The target is the double-stranded RNA-binding (DRBM) domain of the ATP-dependent RNA helicase DHX30 from the chicken, Gallus gallus. The site of interest is a largely nonpolar surface formed by helices and neighbouring loops.

Target sequence: PKNLLAQVIQIATSSSTVKEYMQFRTVGTKTKICKLTLRWPCPMTFAAKGRRKVEAENKAAALACQKL

The starting point was a 90-residue minibinder: SNSLLNLFKDAENLGLTPSDQKEIQSAIRSAAPSARARIAAIESSGSSLSREEAGWIILRMALKAALKKLKKIIKKKKKKKKKKKKKKNN

The two are predicted to dock like this:
Amino acid sequence: PKNLLAQVIQIATSSSTVKEYMQFRTVGTKTKICKLTLRWPCPMTFAAKGRRKVEAENKAAALACQKL
Amino acid sequence: SNSLLNLFKDAENLGLTPSDQKEIQSAIRSAAPSARARIAAIESSGSSLSREEAGWIILRMALKAALKKLKKIIKKKKKKKKKKKKKKNN
Repeated sequence: PKNLLAQVIQIATSSSTVKEYMQFRTVGTKTKICKLTLRWPCPMTFAAKGRRKVEAENKAAALACQKL
Repeated sequence: SNSLLNLFKDAENLGLTPSDQKEIQSAIRSAAPSARARIAAIESSGSSLSREEAGWIILRMALKAALKKLKKIIKKKKKKKKKKKKKKNN
């Protein structure tokens, strides 16, 4: 999910970097909470929980894909 | 809903070939011209689109094209797997 969303944004914006448009911030020790911030086409945030950083990130990306 | 999570899980379990990944990338790449054509049509109808609104159209069409292609690939793989495991093999 994370890779798919990154590819879509990169191709749609014709940008070699997705970092300007997509930011993952993950905090927590036992339970990771990932906040995905999209800056294009407008500021949006999605949040998800997981036991691992990668799990939380993938869940946040999947939520974004579902809502978009 | 759980349908997208199931789709991504199925893709991981069944595995995507480099050819499958290329098909998805091609679908994404093809959606951008279609999205721009739609934006042009909306503007021709008298509507004014902000940069954000145009970006939304592009993002949604590209994402949906990618997901549609992924769904089609997974469905094809499941159909092929089902034929192989048909009751003849039991």

On the target, the site takes in a helical stretch from L4 to A12, another from N58 to Q66, the strand residue M44, and the loop residues P1, W40, P41, C42 and L68. Every structure and outcome here was computed, with no measurement of affinity behind it. Each variant was made from the working design, meaning the best so far, and compared with it. The starting design could not be placed reliably on the target.

The first variant, S1Q, was level with the start by the score. It lengthened a polar side chain in the loop at the binder's N-terminus, but the binding mode remained undefined, and the edit was set aside.

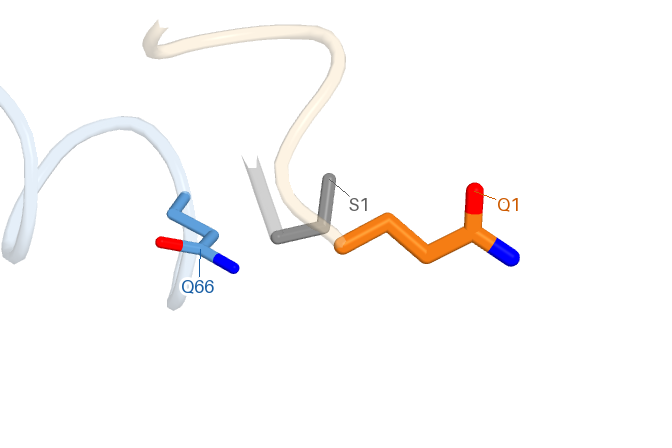
S1Q is shown with target Q66, with the old side chain in gray, the new one in orange and target residues in blue. These views use one predicted model apiece and draw its polar contacts as dashes; only those that persist from model to model count as bonds in the text.

For L4V, the predicted effect was neutral. This variant did settle into a pose, with the smaller valine in the binder's first helix resting against target C65 and Q66. That brought no overall advantage, so the working design stayed as it was.

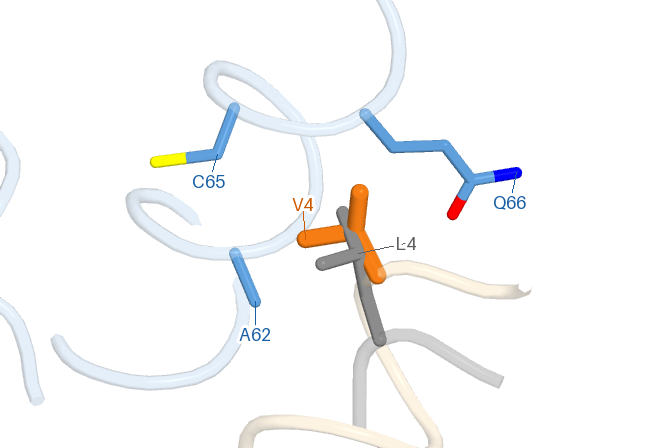
L4V is shown with target A62, C65 and Q66.

S47G performed about the same as the start in silico. Glycine generally gives a loop more freedom, but the binder's position on the target was uncertain with either residue, and the serine stayed.

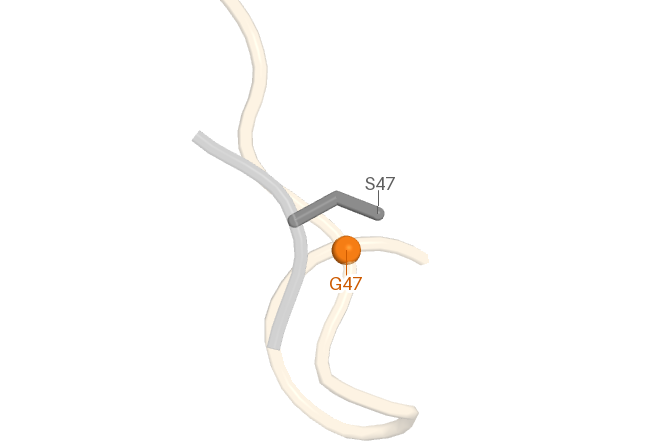
S47G is shown, with no target residue close enough to be drawn.

The pair F8L/G55M was inferior by the score. It shrank a hydrophobic side chain in the binder's first helix and added one in the third. With no dependable pose before or after, contacts could not explain the decline, and both edits were dropped.

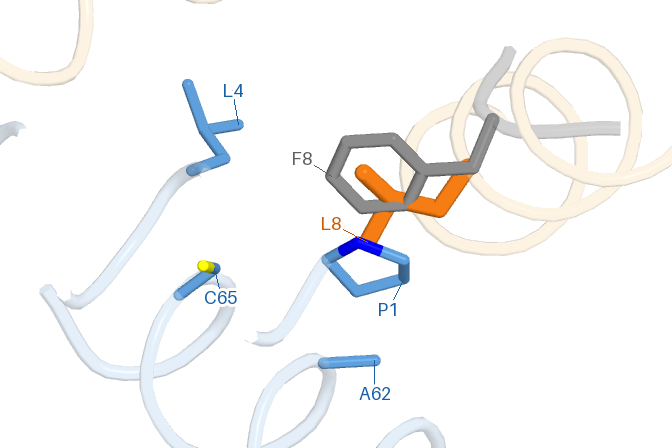
F8L is shown with target P1, L4, A62 and C65.

W56M outperformed the start in silico. The complex now had a defined arrangement, with the methionine in the binder's third helix lying against target P41 and M44. A slender, flexible side chain may fit this nonpolar patch more easily than tryptophan's broad, rigid rings. This variant became the working design.

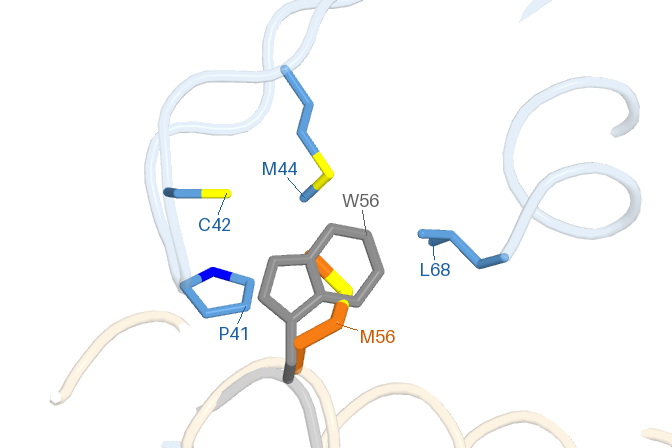
W56M is shown with target P41, C42, M44 and L68.

The predicted effect of L4S/M56Y/L67V was negative. In the binder's first helix, serine at position 4 kept the leucine's contact with target Q66 but lost C65. In the third, tyrosine at 56 stayed on target P41 while exchanging M44 for L68, and valine at 67 only grazed target L4, which the leucine had met fully. Thinner nonpolar packing was a plausible cause, though no single edit could be blamed. None was kept.

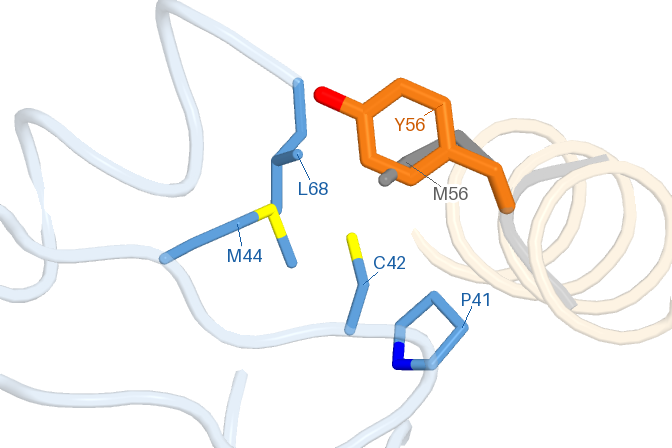
M56Y is shown with target P41, C42, M44 and L68.

Q21D made no real difference to the score. The glutamine, in the binder's second helix, had no consistent partner on the target, and the aspartate merely brushed target Q7. The position seemed peripheral, and the edit was not adopted.

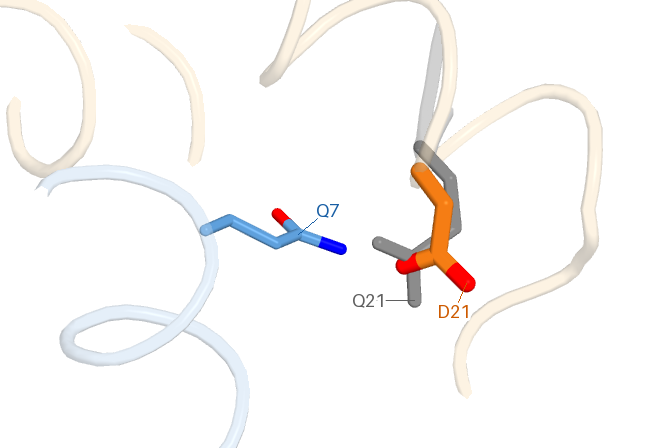
Q21D is shown with target Q7.

L4V/F8L/L63V was superior by the score. All three edits made a binder side chain smaller while keeping it hydrophobic. Position 4 moved from target C65 and Q66 to A62 and Q66. At position 8, phenylalanine had spanned target P1, L4, A62 and C65, whereas leucine retained only A62. Position 63, in the third helix, held on to target V8 and C65 but released L68.

Elsewhere, binder L5 gained target K59, and binder R60 took up target L68. Less bulk perhaps let the helices seat differently and brought these neighbours into play. The credit belonged to the set, since L4V alone had been neutral and F8L had been part of an inferior pair, both on the starting design. All three edits were carried forward.

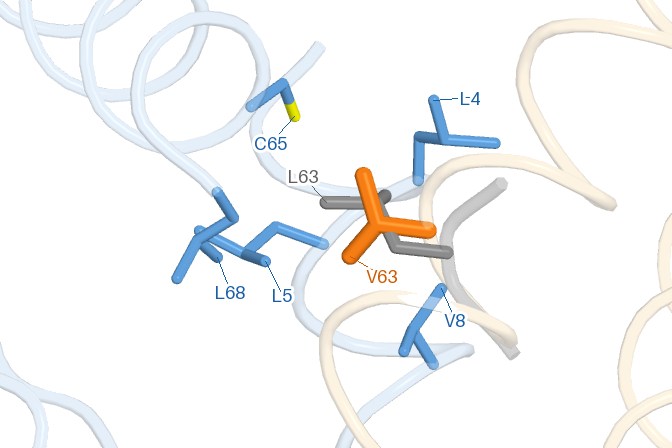
L63V is shown with target L4, L5, V8, C65 and L68.

Q25P underperformed in silico. The glutamine in the binder's second helix had leaned on target I11, while proline only skimmed Q7 and I11, and binder L8 also lost its contact with target A62. Proline lacks the backbone hydrogen that a helix uses for hydrogen bonding, so a distortion may have spread across the interface. The glutamine was retained.

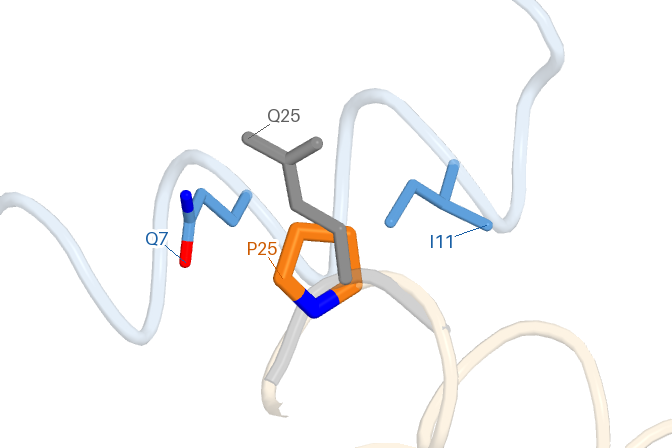
Q25P is shown with target Q7 and I11.

With R29Y/I58V, the predicted effect was negative. Tyrosine in the binder's second helix engaged target I11 more fully than the arginine had, but binder Q25 lost its own contact with I11. In the third helix, valine still met target W40, as the isoleucine had. The tyrosine may simply have displaced its neighbour, or the shorter valine may have covered W40 less well. The two edits were not separated, and neither was kept.

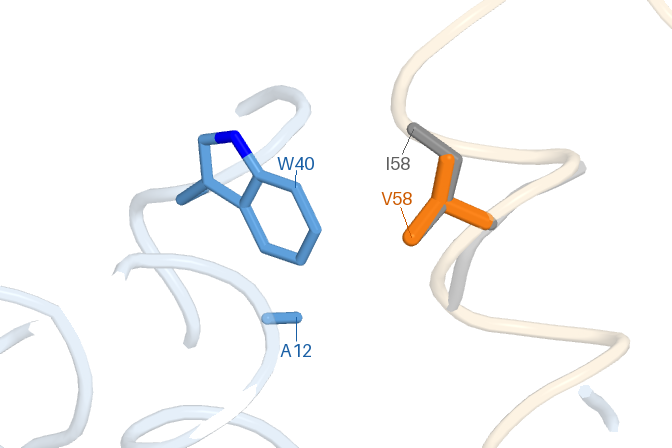
I58V is shown with target A12 and W40.

L8I proved inferior by the score. In the binder's first helix, leucine had sat against target A62, and isoleucine touched P1 instead. The two are isomers, so shape was the likely issue, with isoleucine's branch next to the backbone steering it away from A62. Leucine stayed.

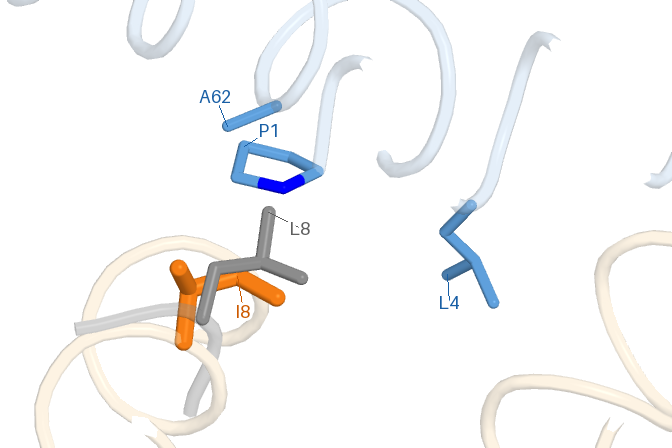
L8I is shown with target P1, L4 and A62.

L5M/L8M/I28R underperformed by a wide margin in silico, and the binder could no longer be placed with any certainty. Beforehand, binder L5 had rested on target K59 and A62, binder L8 on A62, and binder I28, in the second helix, on target Q7, V8 and I11. Putting a charged arginine against that mostly nonpolar patch could have been costly, but the two methionines might also have contributed. The set was discarded.

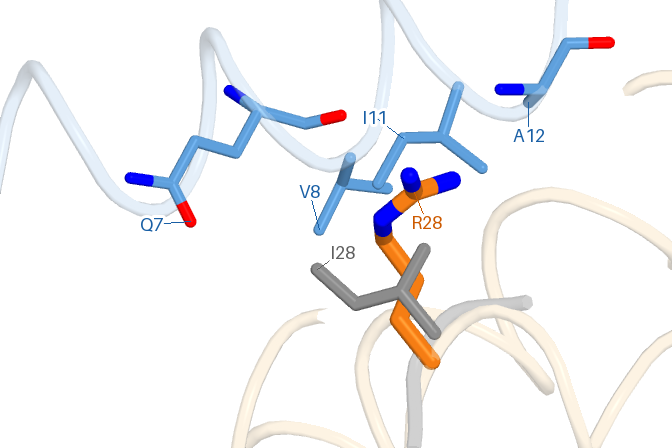
I28R is shown with target Q7, V8, I11 and A12, with the variant laid onto the earlier design's pose.

For M56K, the predicted effect was negative. Lysine kept the methionine's contact with target P41 but lost M44, as tyrosine had in the earlier triple edit. Lysine is also long and flexible, so its charged tip was probably what suited this patch poorly. Methionine remained in place.

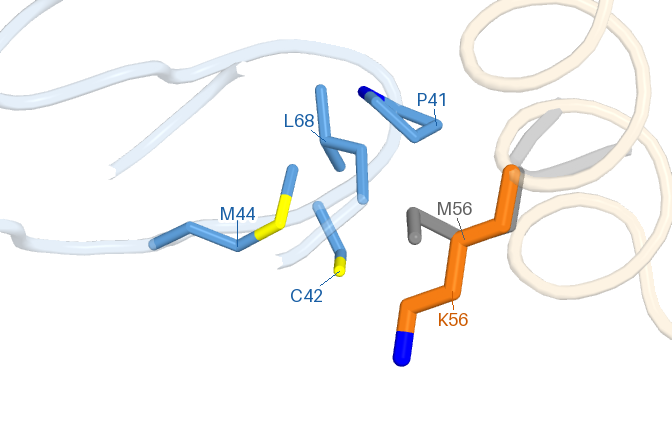
M56K is shown with target P41, C42, M44 and L68.

R60N/A62K was far inferior by the score, and the defined binding mode disappeared. In the binder's third helix, R60 had lain against target L68, and A62 had only just reached target V8. Asparagine may have been too short to replace the arginine's long aliphatic stem, and lysine may have crowded a space suited to alanine. Either or both could have been responsible, and neither was adopted.

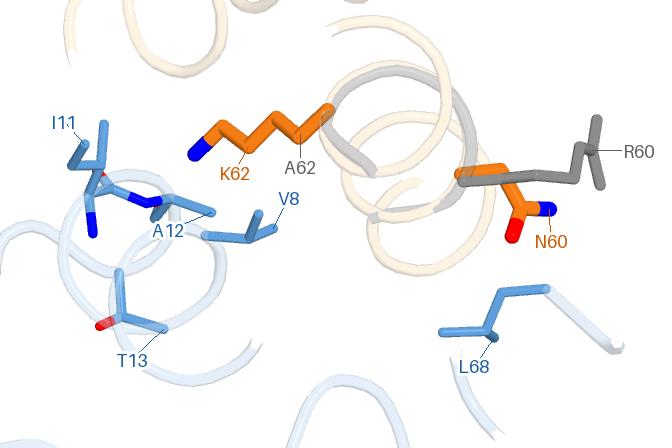
A62K and R60N are shown with target V8, I11, A12, T13 and L68, with the variant laid onto the earlier design's pose.

E43R was superior to the working design by the score. This reversed a charge in the binder's second helix, where neither residue made a lasting contact with the target. Binder M56 did gain target C42, which suggested an indirect adjustment of the pose, though the contacts did not show how it arose. The edit joined the working design.

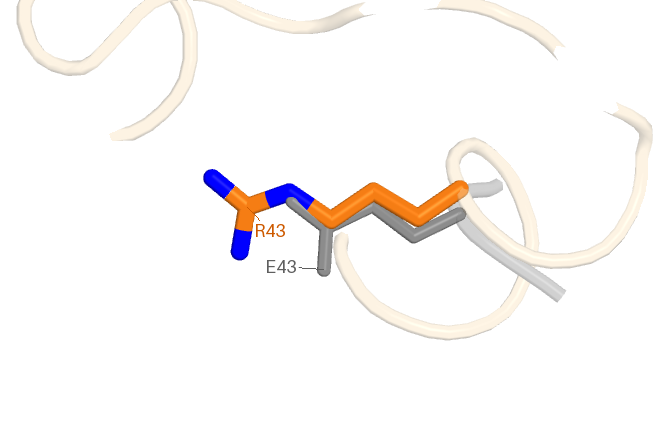
E43R is shown, with no target residue close enough to be drawn.

The predicted effect of E12D/N89H was positive. One edit shortened an acidic side chain in the binder's first helix, and the other changed the far end of the third. Neither position touched the target consistently before or after, so the contacts left the gain unexplained. Both were carried forward.

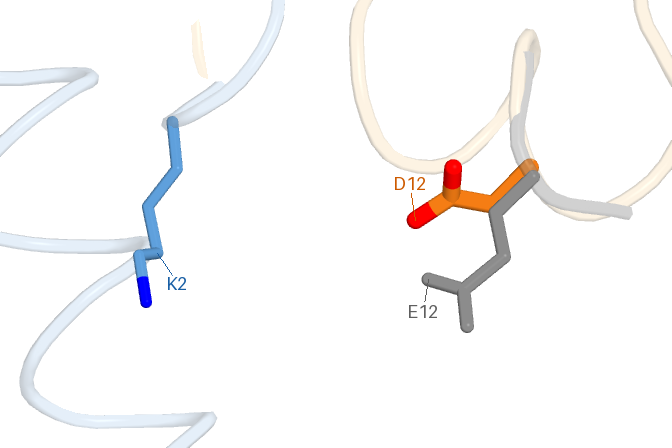
E12D is shown with target K2.

E52R underperformed in silico. In the binder's third helix, glutamate and arginine alike lay against target C42, so the contacts did not account for the difference. An added positive charge might have been unwelcome near a target already rich in lysine and arginine, although the same swap had helped at position 43, away from the interface. The glutamate stayed.

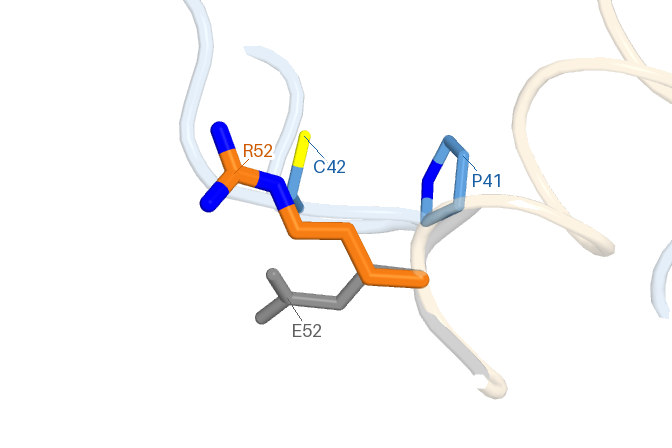
E52R is shown with target P41 and C42.

The best design overall carried L4V/F8L/E12D/E43R/W56M/L63V/N89H. It was far superior to the start by the score, and its interface was predicted with confidence.

Final sequence: SNSVLNLLKDADNLGLTPSDQKEIQSAIRSAAPSARARIAAIRSSGSSLSREEAGMIILRMAVKAALKKLKKIIKKKKKKKKKKKKKKHN

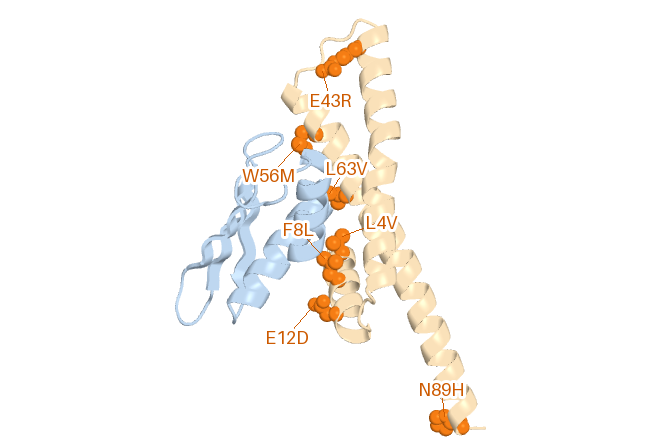
The whole final complex is shown with the target in pale blue, the binder in pale orange and the side chains that differ from the start as orange spheres.

For this target, the predictions favored a mostly aliphatic surface spread over three binder helices. In the first helix, that meant modest side chains, with V4, L5 and L8 gathered around target A62 and extending to Q66, K59 and P1, respectively. In the second, binder I28 covered target Q7, V8 and I11, while the long polar side chains of binder Q25 and R29 also rested on I11.

In the third helix, the predictions favored methionine at 56, against target P41, C42 and M44, and glutamate at 52, beside C42. Binder I58 and L59 covered target W40, with L59 also reaching P41 and L68, and the long side chain of binder R60 met L68 too. Binder V63 sat on target V8 and C65, and binder A66 and L67 on target L4. Several of these residues were never varied alone, so their contacts are better supported than their ideal identities.

The predictions argued against tryptophan or lysine at binder position 56, isoleucine in place of leucine at 8, proline at 25 and arginine at 52. Less certainly, because the edits came in groups, they warned against a charge at 28, a long charged residue at 62, and shortened side chains at 60 and 67. Overall, they favored nonpolar side chains of well-matched size and shape over sheer bulk.